The target is the RNA polymerase sigma-70 region 4 domain-containing protein from Streptomyces.

Target sequence: MSTSDHQQPGPDEGEPEARPLSSVEISRRVRRTRTASDRPATEKFRDQLFALITEHEREVVAERALAGDPNPTDADPLEYVYEIAEHYAQREQRTGYLAQLADELTLDDVRALRLAGEAAKAATPLVVMAETNRGKEVPQIAEEVGLTESRVYAILREQRAADPDGVSPPTTDEQ

Starting binder sequence: SRSERLEEQIYEVVEKLKELVREYHRAVREGAPRKELDKIIRRIKRGLKRWIKLQEEFDEVNA

Here is the predicted structure of the unmutated complex.
């Protein structure tokens, strides 16, 4: 039905009864109303997102090839970390997932992940401060970093007390 | 309702994705290093995955 509507190059967006209704008819009408709000502009935006990602990944491969990688890919080094975090957050399946990790990870992998996690934890106050300085609101920061708003405000208070000027000396020179 | 909460979540994800696309194009215009572009794309990929999942849940609730 609507697939022929996708043949239009350069789309505009860029920029076209008395009886009681059964519950099936009501659901169908509600879906049509919802589907109407998911119009071709929404589908075009989703397609644009896929195209943007694909184009970027091609550029990554090209840059890796120019840098001398004999087998350039679009691999994202953080993708596996995100998968681990997503599965670990699911408490009901956590024990089984940990057994799977034990089969997949070497000791070197475990060491690297442990140190990266410690570094991310230690860096959290600095990242929170930097995002605030760029104008991001505390509720959004809290959602993105996975902390409560109260915890984010506490972090900010602690950081401002430690560096009241906002221009602190390099940490390497202090004991 | 669950359907209304899913619509709100979908709206929020889509608006965030629009903001990220603008951020990406701005970063390209300003000559940001590949590492910064990678960060923005990673956020876009996660948002798109969430949008698809929310849309599937919405369709399932309204089937």
């Amino acid at each position: 039905m609507s697939t022929s509507d996708h043949q239009q190059p350069g789309p505009d967006e860029g920029e076209p009864e008395a009886r009681p209704l059964s519950s099936v008819e009501i659901s169908r009408r509600v879906r049509r109303t919802r589907t109407a709000s998911d119009r071709p502009a929404t589908e075009k935006f989703r397609d644009q997102l896929f195209a943007l990602i694909t184009e970027h990944e091609r550029e990554v491969v090209a840059e890796r090839a120019l840098a001398g990688d004999p087998n350039p890919t679009d691999a994202d080094p953080l993708e596996y970390v995100y998968e681990i975090a997503e599965h670990y957050a699911q408490r009901e399946q956590r024990t089984g997932y940990l057994a799977q990790l034990a089969d997949e990870l070497t000791l070197d992998d475990v060491r690297a992940l442990r140190l990266a996690g410690e570094a991310a934890k230690a860096a959290t106050p600095l990242v929170v401060m930097a995002e605030t300085n760029r104008g991001k609101e505390v509720p959004q920061i809290a959602e993105e970093v996975g902390l409560t708003e109260s915890r984010v405000y506490a972090i900010l208070r602690e950081q401002r007390a430690a560096d009241p000027d906002g221009v602190s000396p390099p940490t390497t020179d202090e004991q | 309702s669950r359907s209304e909460r899913l619509e709100e979540q979908i709206y929020e994800v889509v608006e965030k994705l629009k903001e990220l696309v603008r951020e990406y194009h701005r970063a390209v215009r300003e000559g940001a290093p590949r590492k910064e572009l990678d960060k923005i794309i990673r956020r876009i990929k996660r948002g798109l995955k969430r949008w698809i999942k929310l849309q599937e849940e919405f369709d399932e609730v309204n089937a």

All structures and outcomes here are computed rather than measured, so read every effect on binding as a prediction.

What does I41->Y + N62->Q do to the starting design, our first template? Both positions lie in the binder's second helix, where I41 rests against target H56 and N62 has no stable partner. The pair is predicted to be tolerated, ranking about level, and the template, always the best design so far, stays. The pose shifts as Y41 adds target I53, E57 and D76, hydrogen-bonding to E57. Extra contacts need not mean a better design.

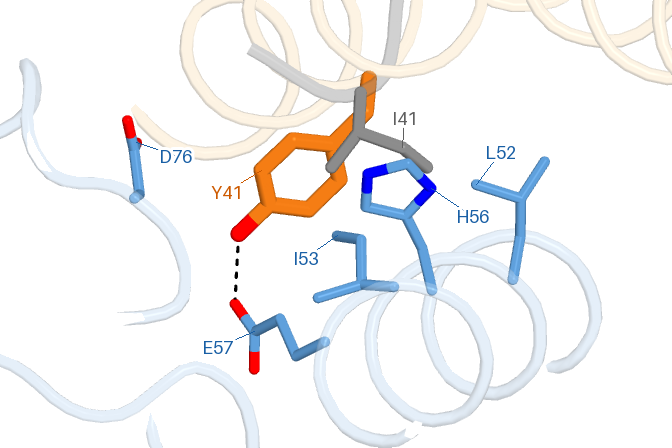
I41->Y near target L52, I53, H56, E57 and D76, with the old side chain gray, the new one orange and target residues blue. Each close-up shows one of several predicted models, with close polar atoms joined by dashes; only those that persist from model to model count as bonds in the text.

How does R46->W + W51->Q fare? In the second helix, binder R46 touches target Y82, while W51 lies against target T42, F45, R46 and L49. This candidate ranks better and becomes the template. W46 meets target H87, Q51 hydrogen-bonds to target R46, and binder E7 and E8 now engage target R32. An aromatic ring beside histidine may be the gain, though either substitution could be responsible.

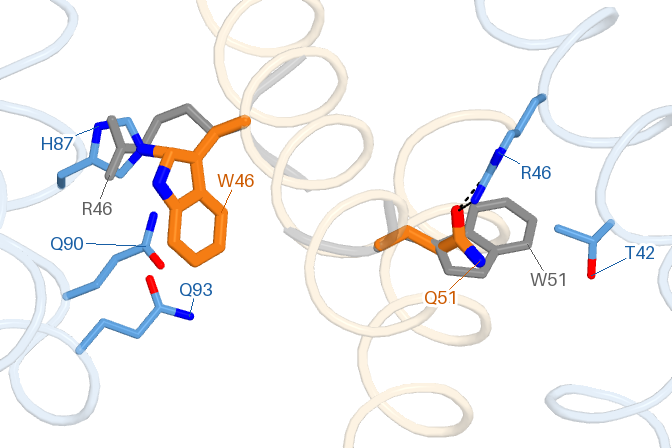
R46->W + W51->Q, with the old binder overlaid on the new pose, near target T42, R46, H87, Q90 and Q93.

What follows from W46->F + F58->Y? Binder W46 touches target H87, and F58, late in the second helix, touches target A36. The modelled interface improves, and both substitutions are carried forward. F46 lies along target E83, E86 and H87, while Y58 keeps the A36 contact. The smaller ring probably fits this helix more closely, against the histidine and the glutamates' carbon stems, although its effect is not isolated.

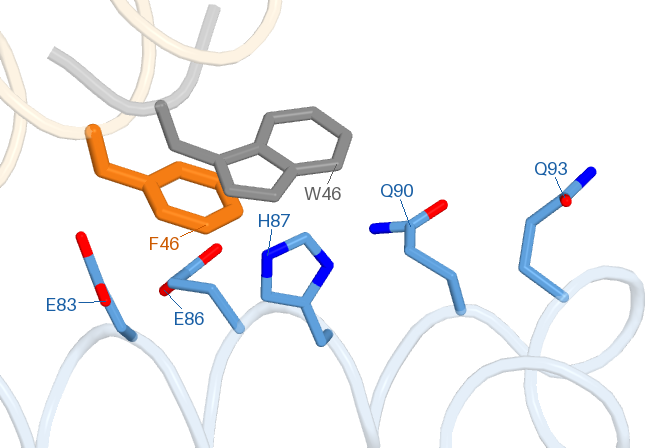
W46->F beside target E83, E86, H87, Q90 and Q93.

Where does I41->H + F46->N rank? Binder I41 contacts target H56, and F46 covers target E83, E86 and H87. It ranks worse than the template. H41 hydrogen-bonds to target E57, much as tyrosine did, while N46 bonds to the backbone of target E104 instead of occupying the old patch. Losing the ring seems the likelier cost.

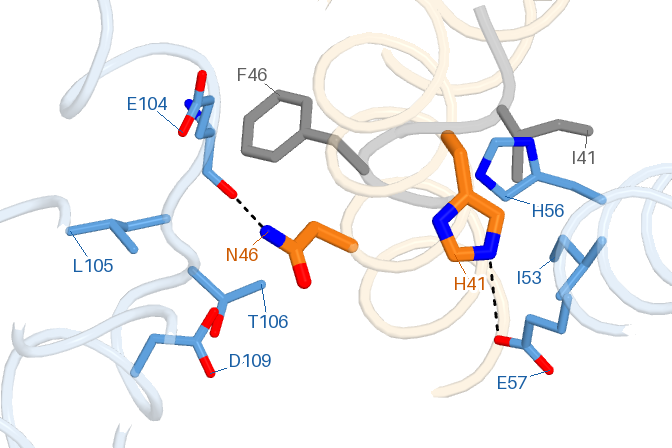
I41->H + F46->N with target I53, H56, E57 and E104.

What happens with E7->A + F46->R? E7, in the binder's first helix, forms a salt bridge with target R32, hydrogen-bonds to T33 and touches A36; F46 sits by target H87. The combination is predicted to be damaging. A7 only grazes the former partners, and binder R46 hardly reaches target Y82. Both sites appear to loosen, and the acidic surroundings of position 46 offer arginine no salt bridge.

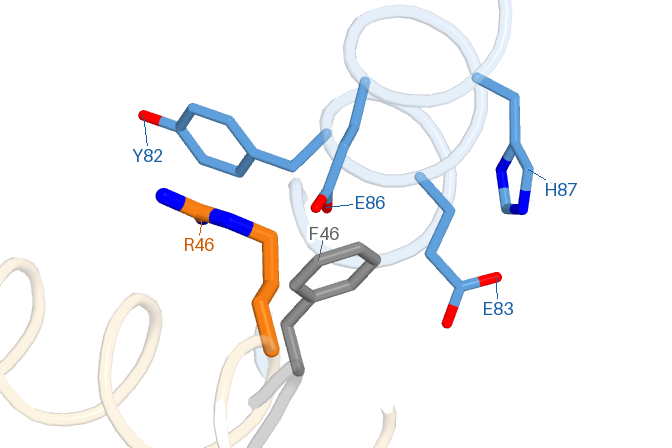
F46->R beside target Y82, E83, E86 and H87.

How does the interface respond to Y11->E + Q55->W? First-helix Y11 lies against target R28, R31 and R32, hydrogen-bonding to R31, and second-helix Q55 bonds to the backbone of target A36. The ranking is essentially unchanged, so the template stays. E11 finds no lasting partner despite the nearby arginines, while W55 settles against target R39 and T42. A gain at one site may offset a loss at the other.

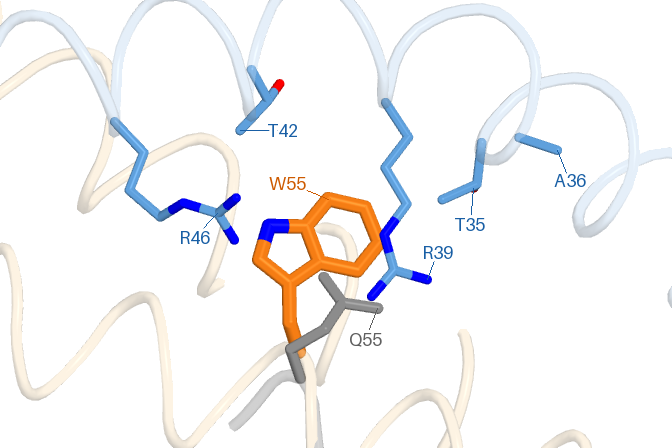
Q55->W among target T35, A36, R39, T42 and R46.

What about E4->M + V14->S, both in the first helix? Binder E4 only brushes target R32, whereas V14 nestles against target T35 and F45. The modelled interface deteriorates. M4 makes no stable contact, S14 scarcely reaches F45, and the pose shifts, separating binder E7 from target R32. A small polar serine is probably a poor replacement for valine beside a hydrophobic ring.

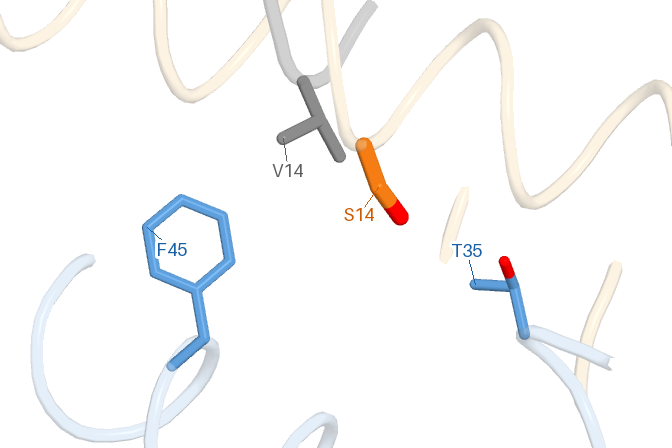
V14->S beside target T35 and F45.

What comes of I41->R + R42->H? Binder I41 touches target H56, and its neighbour R42 stretches along target L78, E79 and Y82 while pairing with D76. This candidate ranks far worse. It cannot be placed reliably on the target, so there are no contacts to explain the result. Removing arginine from an acidic patch and putting a charge near target I53 are both plausible causes.

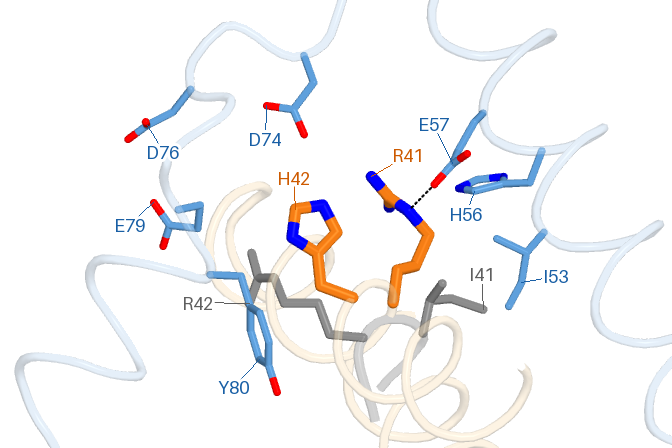
I41->R + R42->H with target I53, H56, E57, D76 and E79.

How does F46->M + I52->E compare with the template? Binder F46 meets target E83, E86 and H87, and I52, further along the second helix, leans on target R46. The prediction is that the pair is damaging. M46 touches target Y80 and E83 but leaves H87, while E52 adds a salt bridge to target R46. Flexible methionine may not replace a flat ring, and the new charge pair does not rescue the candidate.

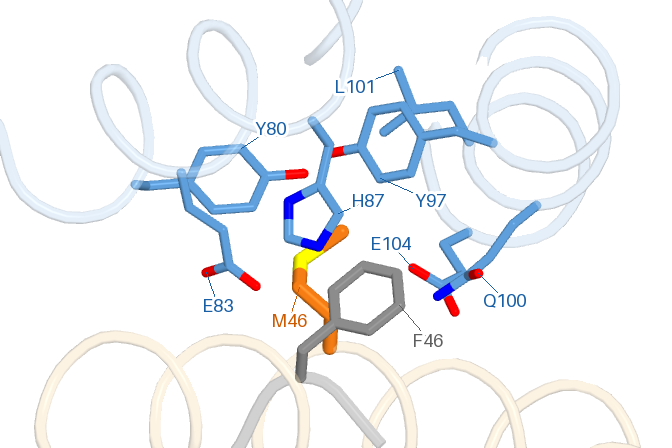
F46->M near target Y80, E83, H87 and Y97.

What is the effect of F46->R + Q55->L? Binder F46 occupies the patch around target H87, and Q55 hydrogen-bonds to the backbone of target A36. The result ranks worse. L55 trades that bond for nonpolar contact with target A36 and T42, and binder R46 again just skims target Y82. Since both candidates restoring this arginine fall behind, the missing ring is the stronger suspect.

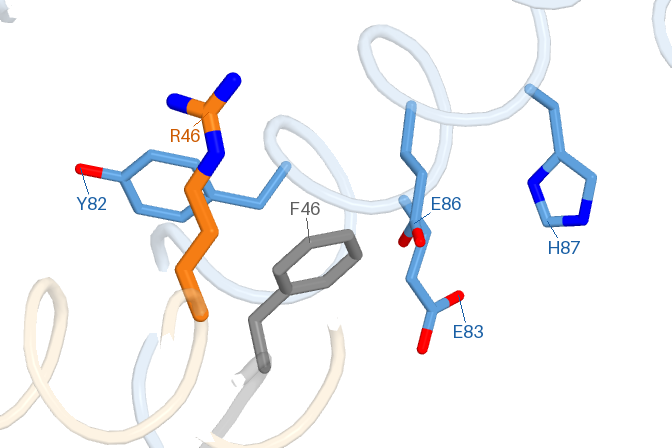
F46->R with target Y82, E83, E86 and H87.

Where does K18->L + R42->D lead? First-helix K18 lies against target F45, and binder R42 spans target D76, L78, E79 and Y82. Here the modelled interface deteriorates. L18 preserves the F45 contact, but D42 loses arginine's partners and puts a negative charge close to target E79. Repulsion and the lost salt bridge to D76 probably account for the decline.

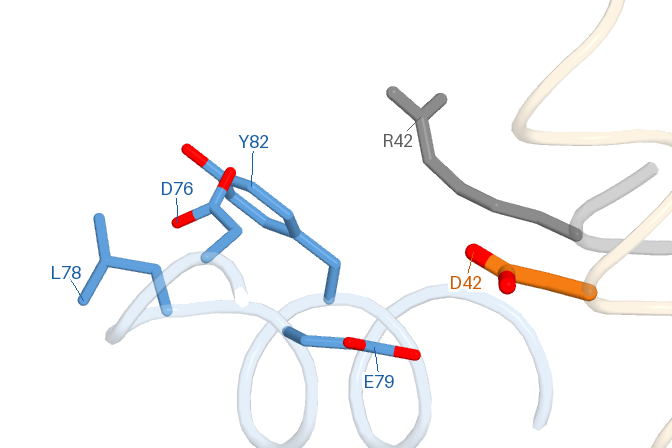
R42->D beside target D76, L78, E79 and Y82.

What should we expect from E7->L + L48->Y? Binder E7 engages target R32, T33 and A36, while second-helix L48 sits against target R46, L49 and F50. These substitutions are predicted to be damaging. Y48 keeps leucine's partners and adds target I53, but L7 only grazes target R34, and binder E8 loses its salt bridges. The lost charge pairing is a likely cause, though tyrosine may also be too bulky.

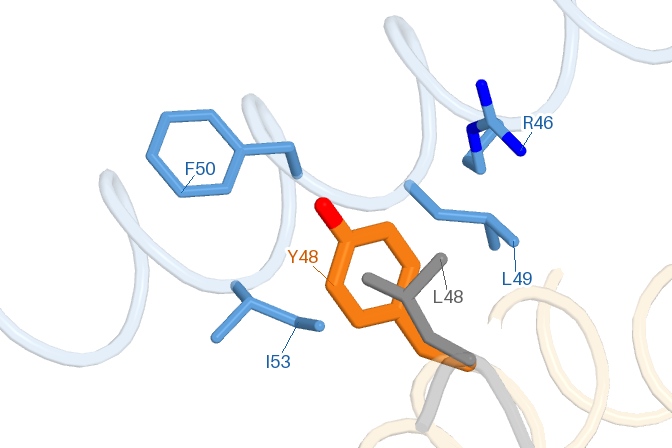
L48->Y among target R46, L49, F50 and I53.

How does R34->M + Y58->E turn out? At opposite ends of the second helix, R34 touches target V60 and pairs with E63, and Y58 touches target A36. The candidate ranks worse. M34 lies against target E59, V60 and E63 without a salt bridge, E58 has no regular partner, and binder E7 loses its polar bonds. Removing a positive charge beside glutamates may matter, but the two effects cannot be separated.

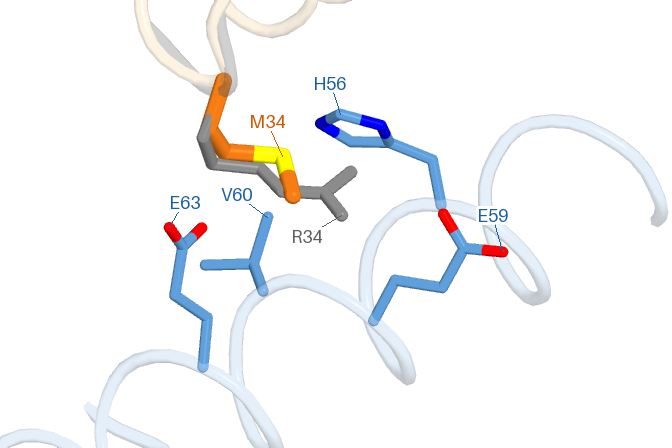
R34->M near target H56, E59, V60 and E63.

What changes with E7->G + Q55->F? Binder E7 bonds to target R32 and T33, and Q55 to the backbone of target A36. The modelled interface deteriorates. F55 reaches target T35, R39 and T42, but G7 holds nothing. With a large ring tolerated at position 55 earlier, glycine looks more responsible: it removes the side chain and tends to destabilize helices.

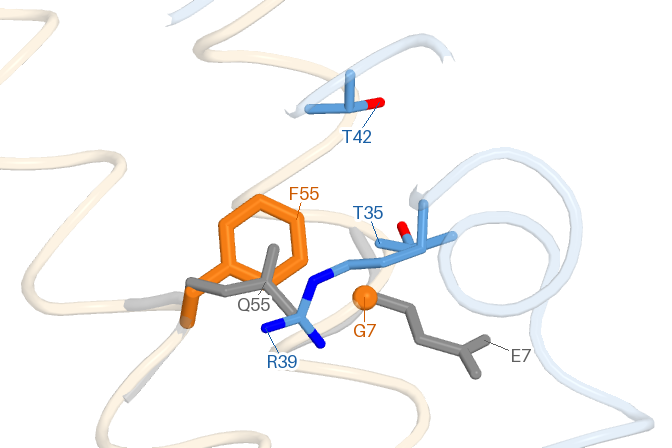
E7->G + Q55->F, with the old binder overlaid on the new pose, near target T35, R39 and T42.

And how does L17->M + D59->F rank? First-helix L17 contacts target F45 and L49, and second-helix D59 forms a salt bridge with target R39. The pair is predicted to be tolerated, with no clear gain, and is not carried forward. M17 keeps the same hydrophobic partners, and F59 rests against R39. A ring against arginine may roughly compensate for the lost charge pair.

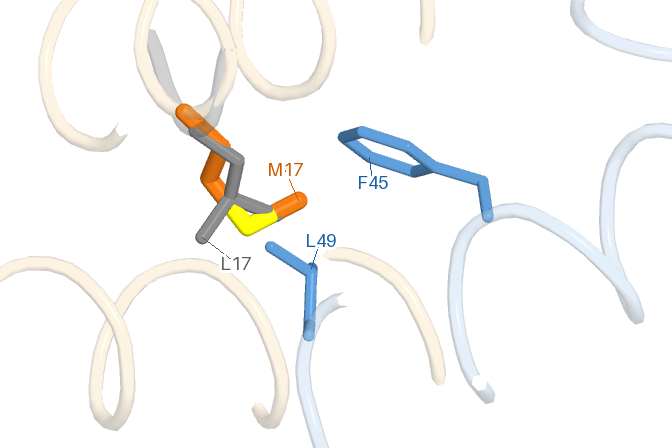
L17->M beside target F45 and L49.

What results from E4->L + I52->E? Binder E4 makes glancing contact with target R32, and I52 rests on target R46. This design ranks worse. L4 has no stable partner, E52 again forms a salt bridge with target R46, and binder E7 and Y11 lose bonds to target R32 and R31, respectively. Both candidates carrying E52 fall behind, suggesting that isoleucine's nonpolar surface is worth more here than a charge pair.

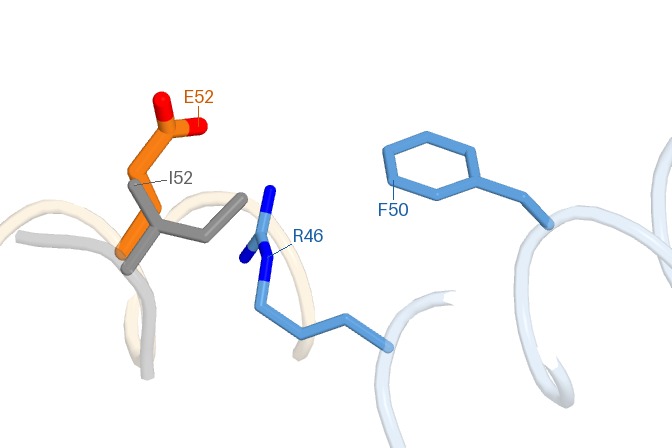
I52->E beside target R46 and F50.

How does I41->M + R43->K affect the design? In the second helix, I41 touches target H56, and R43 has no consistent contact. The pair is predicted to be advantageous and joins the template. M41 reaches target L52 and I53 as well as H56, and K43 meets target Y82. Flexible, nonpolar methionine may suit this largely hydrophobic patch better than the rings or arginine tried earlier, though lysine could share the credit.

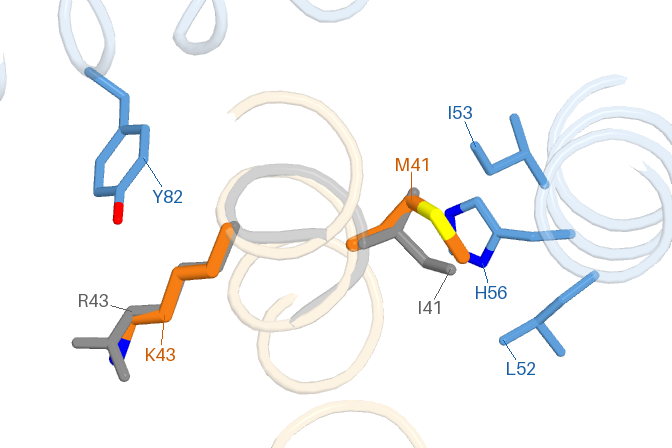
I41->M + R43->K with target L52, I53, H56 and Y82.

What does Q51->N + Y58->L do? Binder Q51 hydrogen-bonds to target R46, and Y58 lies against target A36. The candidate ranks about the same, leaving the template in place. Neither shorter side chain keeps a lasting contact, which suggests that these two interactions are dispensable.

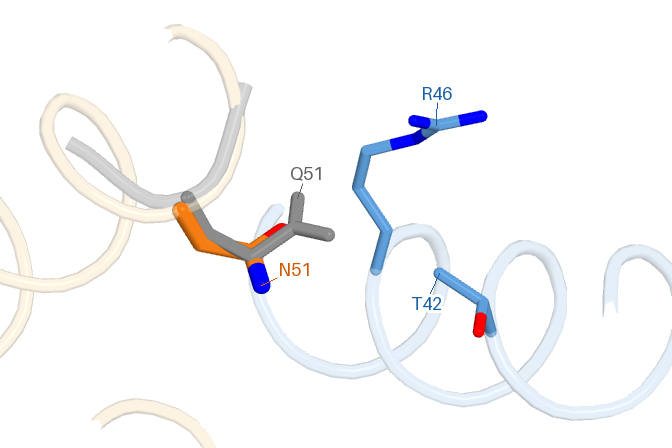
Q51->N near target T42 and R46.

The best design overall carries I41->M + R43->K + R46->F + W51->Q + F58->Y. It ranks far better than the start, and its interface is predicted with confidence.

Final binder sequence: SRSERLEEQIYEVVEKLKELVREYHRAVREGAPRKELDKIMRKIKFGLKRQIKLQEEYDEVNA

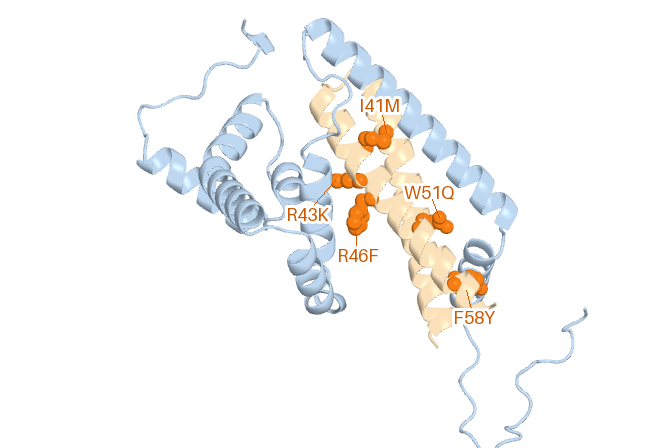
The final complex, with the target pale blue, the binder pale orange and side chains that differ from the start as orange spheres.

For this target, the predictions favor a hydrophobic centre flanked by complementary charges. Binder V14, L17, V21 and L48 cover target F45, L49, F50 and L52, while a flexible nonpolar residue at 41 joins binder Y24 around target L52 and H56. Position 46 does best with an aromatic ring, preferably phenylalanine, beside target H87.

On one flank, the favored binder offers positive R34, R42, K45 and K49 to target E57, E63, D76, E79 and E83, with binder K43 against target Y82. On the other, acidic binder E7 and E8 face the target's arginine-rich stretch from R28 to T33. Every candidate replacing E7 ranks worse, although its salt bridge is absent from the best design. Binder positions 11, 51, 55 and 59 appear more permissive.

The predictions argue against small polar residues at 14, nonaromatic residues at 46, acids at 42 or 52, and giving up E7, R42 or possibly R34. Because the substitutions come in pairs, each preference remains an inference, best supported where different candidates agree, as at binder positions 7 and 46.